A leucine on the target's surface, touched by both helices of the starting binder, sits at the heart of this site. The target is a Sel1 repeat-containing protein from Marinospirillum, possibly a single domain of it, and the binder is a 64-residue minibinder. All structures and binding outcomes here are computed, and none has been measured.

Target sequence: MSSSNQLLANLEFSLADRFYKLACKPGLKLFRHLTRGLMHHAAGLGHQRTLLVFGERLMSQGITERERMLGAEYLVRAAQQGNAEAQWLAGSIYEKGVAPFVQNDAHAVTWYARAAGQGHSKACRRLARAYQQGELSLPANSEKACYWNQAA

Starting binder: GRRARELARVLRQLLPVLRRHFNDFVAMFEEGDEEPSEAEEAEMRAIRALMRRIEEEAEELERA

Predicted structure:
């Protein structure tokens, strides 16, 4: 991403975050509208923090299936960029099969392992449980379960 | 300088994004033939002032 696009996306995220906080009160419809527009634009530029923050917001607060699907897409994109929290969330997306992503244990394990490798505590605990009980299509392995419990 | 010109260009890229969404919001009232509430009018005034300030800042940065 160019430094100019990075600066623009940073400004868009900062301004949208400010509008979001101001719009927590009912009746501030313009600030909410602007928040959405700026966040979508910054996400389109590939802004990592926007992909994570707005992606999570769309998944948790999205009213339509389309909004929730866009949120999942933004989170997987943030995971591809290396963000550990996004990688943890991407693991959950594939474990559950959140549209447009099809359920896939192998992809879930891959994303959880990437997050856990960066020290993400919840991902470590999820892998530990999966190895302890043979979940996510993994053979039970008490040695690996112990390893990830200690890494958490 | 170079940094000032880069920031001015970025502000010039931000303004159309803000204006587009602002205008979309205003168009809702024209389509519905309804007046905005007092809170909505206050929001519009605040955003118009922000866009004007951003434009003025970009102009200041562009002067050599």
């Amino acid at each position: 991403m160019s430094s100019s696009n990075q600066l623009l996306a940073n400004l868009e995220f900062s301004l949208a975050d400010r509008f979001y906080k101001l719009a927590c009160k009912p009746g501030l419809k313009l600030f909410r509208h602007l928040t959405r527009g700026l966040m979508h634009h910054a996400a389109g530029l590939g802004h990592q923090r926007t992909l994570l923050v707005f992606g999570e917001r769309l998944m948790s607060q999205g009213i339509t299936e389309r909004e929730r699907m866009l949120g999942a897409e933004y989170l997987v994109r943030a995971a591809q960029q290396g963000n550990a929290e996004a990688q943890w969330l991407a693991g959950s997306i594939y474990e559950k099969g959140v549209a447009p992503f099809v359920q896939n244990d192998a992809h879930a394990v891959t994303w959880y392992a990437r997050a856990a490798g960066q020290g993400h505590s919840k991902a470590c605990r999820r892998l530990a449980r999966a190895y302890q009980q043979g979940e996510l299509s993994l053979p039970a392995n008490s040695e690996k379960a112990c390893y990830w419990n200690q890494a958490a | 300088g170079r940094r000032a010109r880069e920031l001015a260009r970025v502000l010039r890229q931000l303004l159309p994004v803000l204006r587009r969404h602002f205008n979309d919001f205003v168009a809702m009232f024209e389509e519905g033939d309804e007046e905005p509430s007092e809170a909505e009018e206050a929001e519009m005034r605040a955003i118009r002032a922000l866009m004007r300030r951003i434009e003025e800042e970009a102009e200041e940065l562009e002067r050599a």

The binder's first helix runs along target L7, L8, L15, L38 and H41 and on to H33 and L30, the leucine in question. Its second helix meets target F19, L28 to F31, and L34. Each candidate is made from, and compared with, the best design so far. Substitutions are always in the binder, and target residues are marked as such.

Do V17H and D24F make the binder stick better to the target?

Prediction: No, they make binding far worse. V17 rests against target H41, while D24 only grazes target H33. Both give way to bulkier rings, and the candidate has no reliable placement. Crowding is plausible, but either substitution could be responsible.

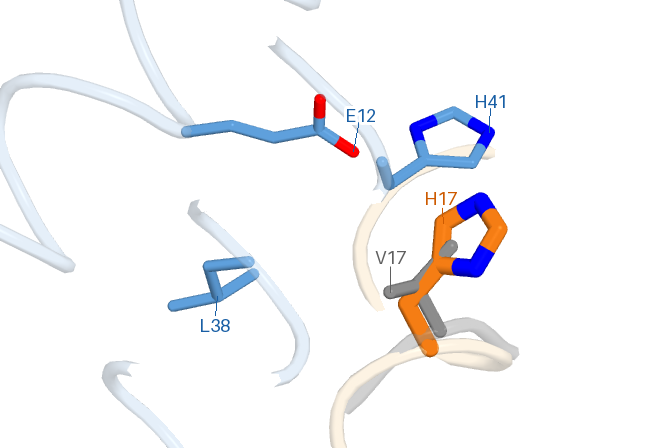
V17H near target E12, L38 and H41, with the old side chain gray, the new one orange and target residues blue. Throughout, dashed lines are the polar contacts of just the one model drawn; the discussion ignores those that don't recur across predictions.

Does H21N strengthen the binder's hold on the target?

Prediction: Yes, it strengthens binding. Like the histidine, N21 makes a backbone hydrogen bond to target H33 and lies against target G37. The unchanged contacts do not explain the gain, though a smaller polar side chain may fit more easily so close to the target helix. H21N is carried forward.

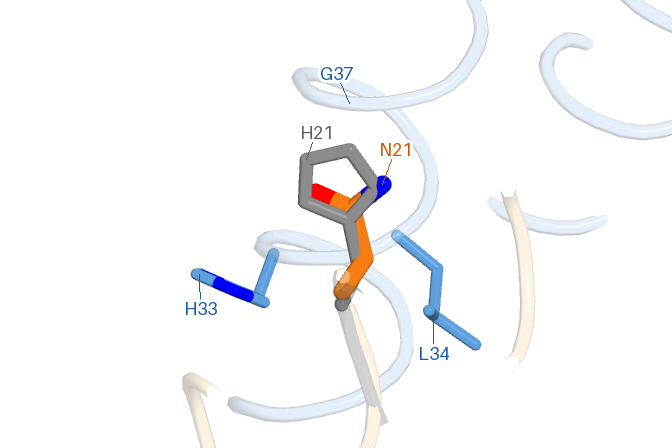
H21N beside target H33, L34 and G37.

Does the F25Y candidate hold on to the target more tightly?

Prediction: Seemingly not; its grip loosens sharply. F25 nestles among target K29, L30 and H33, whereas the tyrosine candidate yields no dependable pose. The added hydroxyl may be hard to accommodate there.

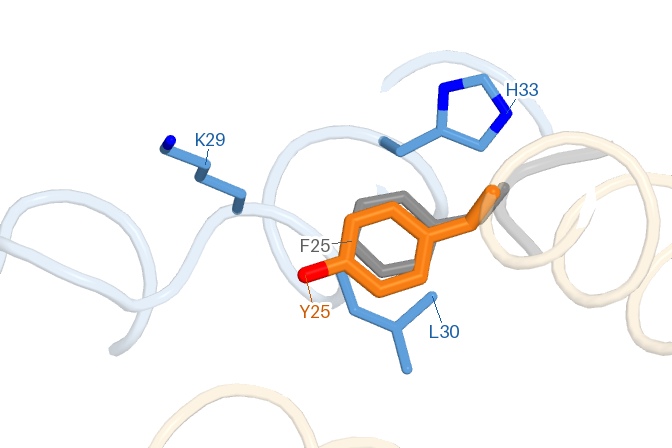
F25Y with target K29, L30 and H33.

If V10E and L50I were made, would binding suffer?

Prediction: Yes, severely. V10 covers target L7 and L8, and L50, on the second helix, leans on target F19. The candidate's position becomes uncertain. A charge facing two leucines is the likelier problem, but the change in shape at position 50 may also count.

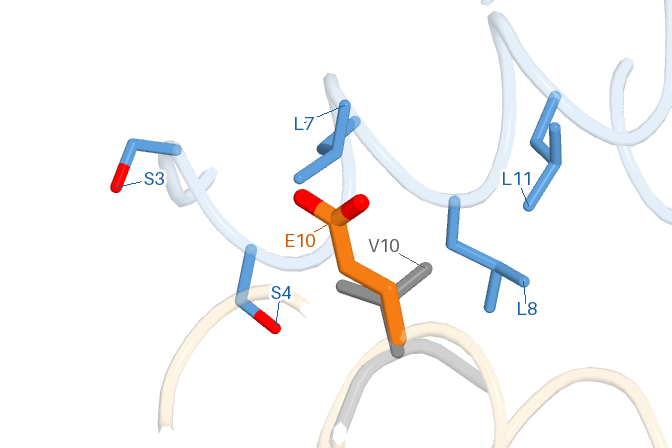
V10E, laid onto the earlier design's pose, with target S3, S4, L7, L8 and L11.

Would L18D with M44K help the binder stick?

Prediction: No, binding becomes far worse. L18 sits against target L15 and L38, and M44 against target L30; no trustworthy arrangement emerges once they are replaced. Both substitutions put charge into oily contacts, where shedding water is costly, so either could do the harm.

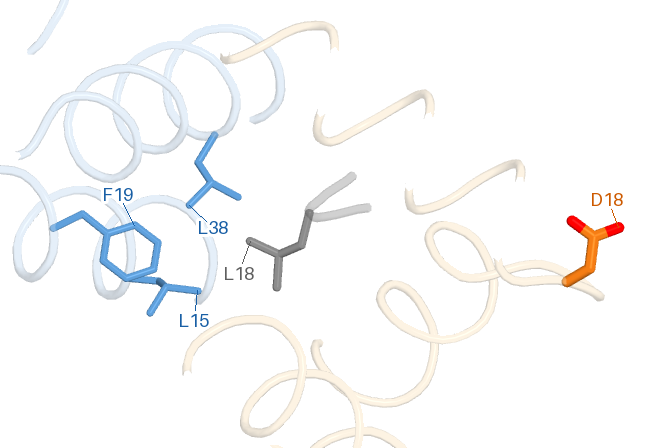
L18D, laid onto the earlier design's pose, with target L15, F19 and L38.

Does L14R strengthen the hold?

Prediction: No, binding gets much weaker. L14 packs with target L8 and L11, and the arginine candidate cannot be placed with confidence. A long, charged side chain probably suits these leucines poorly.

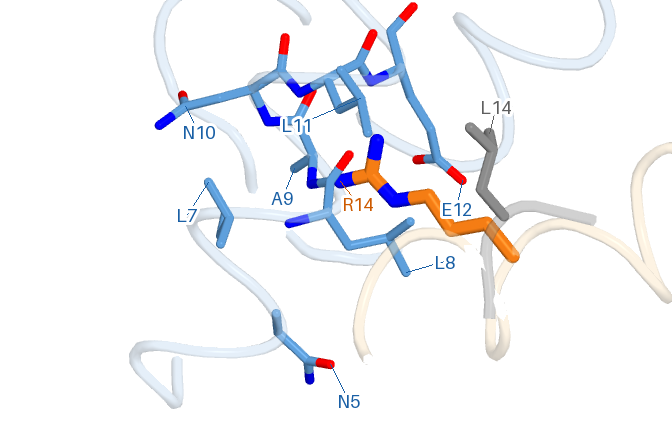
L14R, laid onto the earlier design's pose, with target N5 and L7 through E12.

Does the L18V candidate hold on more tightly?

Prediction: Seemingly not; its grip loosens. V18 touches target L34 instead of target L15 and L38. Binder N21 also shifts from target G37 to L34, and binder I47 loses target F19. Valine is hydrophobic but apparently too short to fill leucine's place.

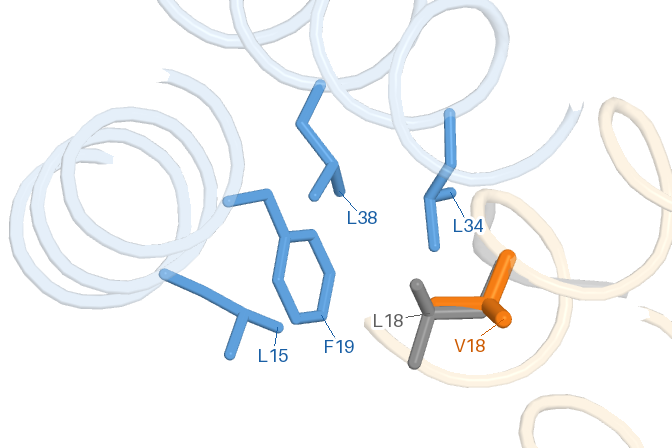
L18V among target L15, F19, L34 and L38.

If D24E and F25I were made, would binding suffer?

Prediction: Yes, greatly. E24 turns a glancing contact with target H33 into a hydrogen bond, while I25 keeps target L30 and H33 but loses K29. Binder L18, F29 and A46 pick up target L34, L30 and F31, respectively. However, L18 leaves target L15, F22 leaves target L30, and N21 loses its backbone hydrogen bond. Removing the flat ring may unsettle the helix's seating, though neither substitution is tested alone.

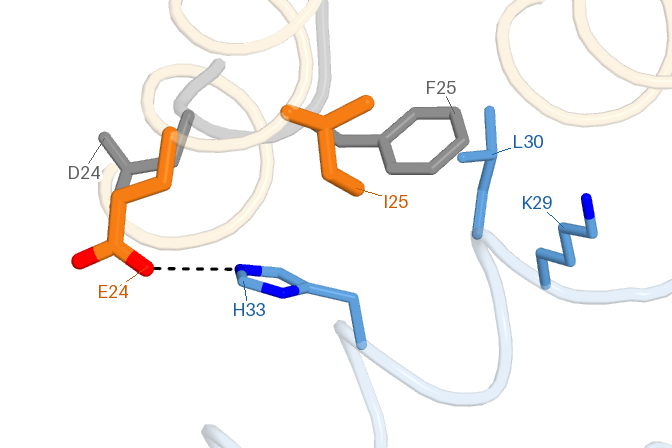
F25I and D24E with target K29, L30 and H33.

Does N21R make the binder stick better?

Prediction: No, it makes binding far worse. N21 lies close to target G37, with a backbone hydrogen bond to target H33. With arginine there is no convincing pose, perhaps because the space over the glycine is too shallow for it.

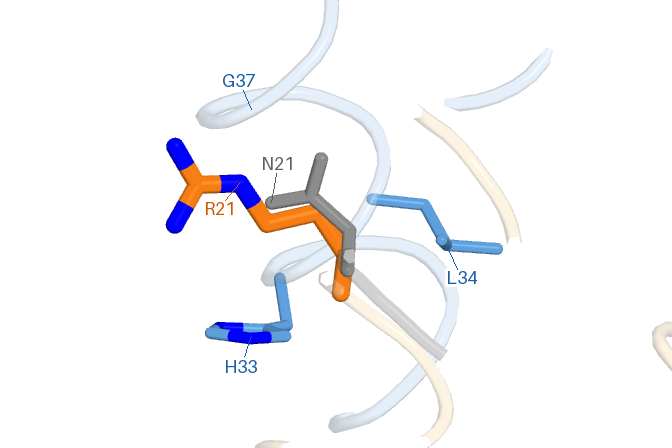
N21R beside target H33, L34 and G37.

Do L11D and N21Y strengthen the hold?

Prediction: No, binding gets much weaker. Binder L11 only brushes the target's own L11, whereas N21 is tucked against target H33 and G37. The candidate finds no reliable seat. Tyrosine's bulk is the more natural suspect, although aspartate, a poor helix former, could contribute.

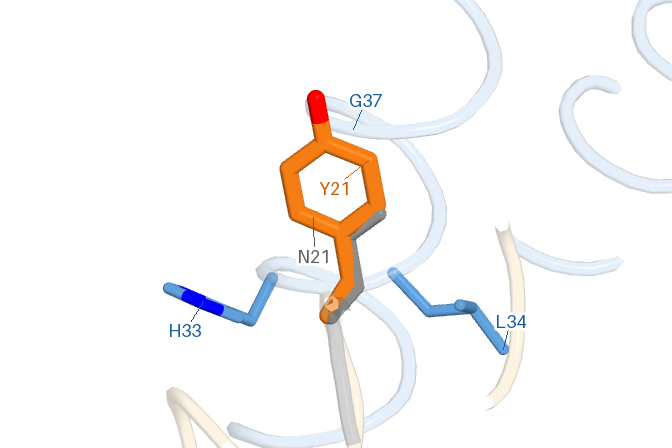
N21Y beside target H33, L34 and G37.

Does the candidate with L11E and E56R hold on more tightly?

Prediction: Seemingly yes. E11 gives up the faint contact with target L11, and position 56, on the second helix, has no lasting target contact before or after. The contacts do not explain the gain, and neither substitution can claim it alone. Both are carried forward.

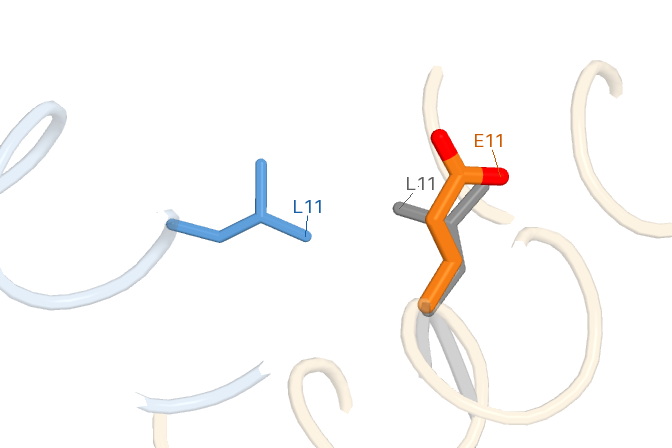
L11E in the binder, near the target's L11.

If F22L and E43D were made, would binding suffer?

Prediction: Yes, severely. F22 rests on target L30. E43 packs against target L28, L30 and F31 and hydrogen bonds to the backbone of target K29, L30 and F31. These backbone groups begin a helix, where a carboxylate is typically welcome. The candidate has no dependable pose; aspartate may fall short, and the lost ring may matter too.

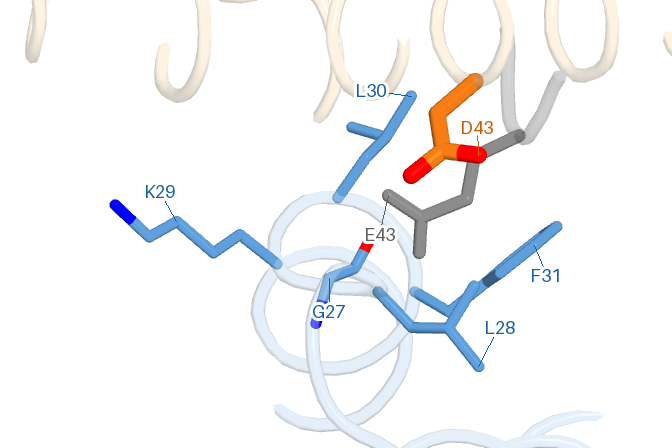
E43D beside target G27 through F31.

Would N21Q with E43R help the binder stick?

Prediction: No, binding becomes far worse. N21's backbone hydrogen bond to target H33 and E43's bonds to the target backbone give way to an uncertain placement. Arginine cannot accept hydrogen bonds as glutamate does, and glutamine adds length in a seemingly tight spot. Their effects cannot be separated.

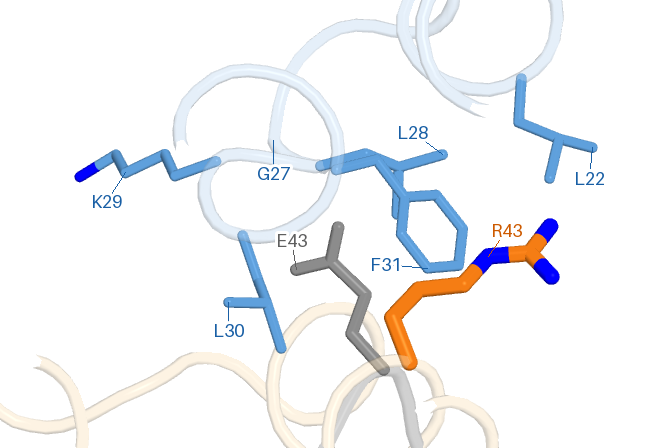
E43R, laid onto the earlier design's pose, with target L22 and G27 through F31.

Do N21H and E30D strengthen the hold?

Prediction: No, binding gets weaker. H21 keeps the backbone hydrogen bond to target H33 and adds a contact with target G37. Binder position 30 has no consistent target contact either way. The result agrees with the earlier preference for asparagine, though E30D may share in the loss.

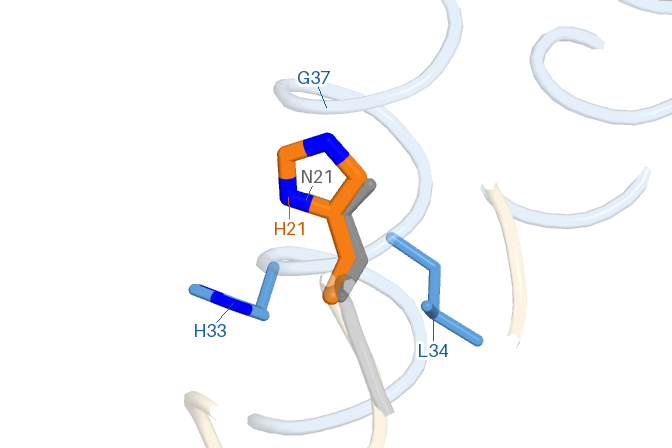
N21H beside target H33, L34 and G37.

Does the candidate with D24E and A46I hold on more tightly?

Prediction: Seemingly yes. The longer E24 hydrogen bonds to target H33, which aspartate only grazes. I46 reaches target F31, where alanine makes no regular contact. Together these plausibly outweigh the lost salt bridge between binder E40 and target K29. D24E also appears in the much weaker F25I candidate, so it is no guarantee of a gain. Both substitutions are carried forward.

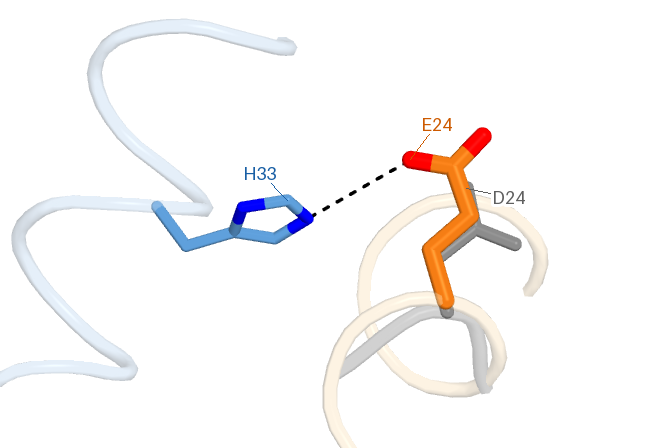
D24E beside target H33.

If F25Y were made in this newer design, would binding suffer?

Prediction: Yes, though less drastically than before. Y25 keeps phenylalanine's contacts with target K29, L30 and H33. Binder E40 regains its salt bridge to target K29, and binder L50 touches target F19. These contacts do not explain the loss, but both tyrosine candidates suggest that the hydroxyl is unwelcome.

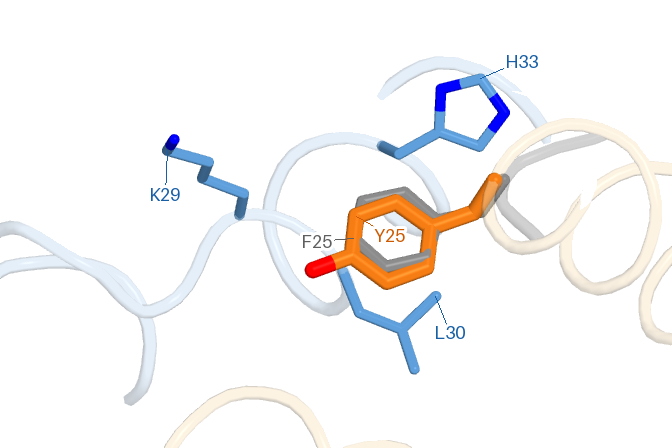
F25Y with target K29, L30 and H33.

Does L18I make the binder stick better?

Prediction: No, binding stays roughly where it was. I18 keeps target L15 but loses target L38. Isoleucine matches leucine in size and oiliness, which may be why it is tolerated where valine is not. L18 stays.

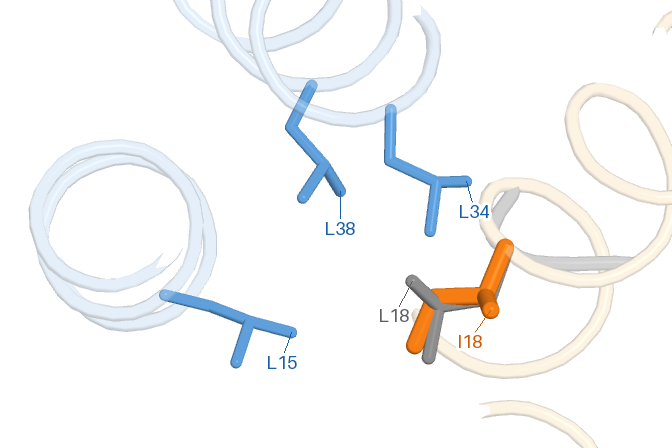
L18I among target L15, L34 and L38.

Do E6D and E43D strengthen the hold?

Prediction: No, binding gets much weaker. D6 loses only a faint contact with target S3. D43 still touches target F31 but loses target L28, L30 and the backbone hydrogen bonds, and binder I46 slips off target F31. Although E43D is not isolated, this suggests that glutamate's reach matters as well as its charge.

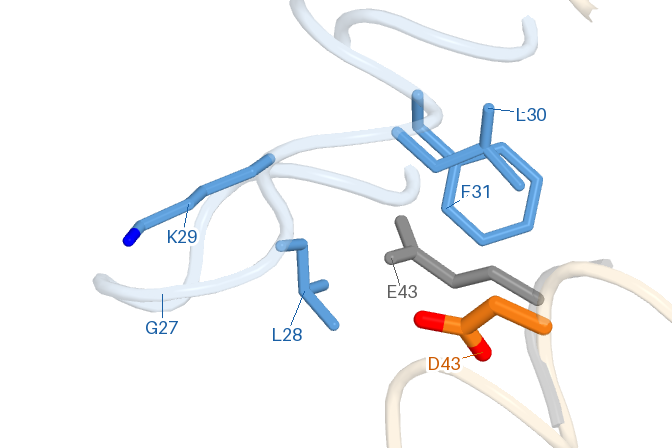
E43D beside target G27 through F31.

Does the candidate with F25I and I47W hold on more tightly?

Prediction: Seemingly not; its grip loosens sharply. F25 lies against target K29, L30 and H33, and I47 fits among target F19, L30, F31 and L34. No credible pose remains. Tryptophan may overfill that hollow, but F25I also features in an earlier large loss and could be enough by itself.

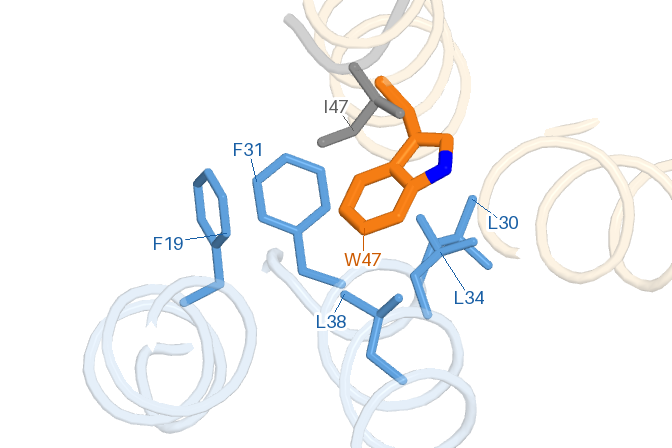
I47W among target F19, L30, F31, L34 and L38.

The best design overall carries L11E, H21N, D24E, A46I and E56R. Its interface is modelled with confidence, and it is predicted to bind far better than the starting design.

Final binder: GRRARELARVERQLLPVLRRNFNEFVAMFEEGDEEPSEAEEAEMRIIRALMRRIEREAEELERA

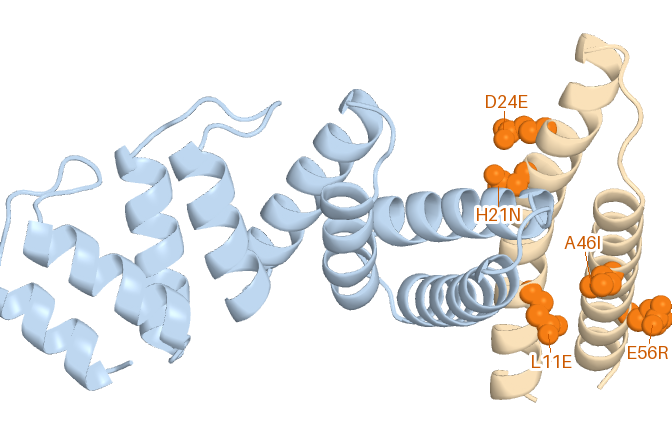
The final complex, with the target pale blue, the binder pale orange and side chains that differ from the start as orange spheres.

The predictions favor a binder that covers this target's oily surface with well-sized hydrophobic side chains. On the first helix, that means V10 and L14 against target L8, V17 against target H41, leucine or isoleucine at position 18 against target L15, and F22 and F25 against target L30. On the second, I46 and I47 cover target F31, and L50 ends up beside target L15.

The favored polar residues are a compact asparagine at binder position 21, a glutamate at 24 reaching target H33, and a glutamate at 43 bonding to the backbone of target K29 to F31. Support for E24, I46 and several retained residues, including E43, comes from paired substitutions, so their individual worth is less certain.

The predictions argue against charge in the hydrophobic contacts, larger side chains at position 21, valine at 18, tyrosine or isoleucine at 25, and shortening E43 or reversing its charge.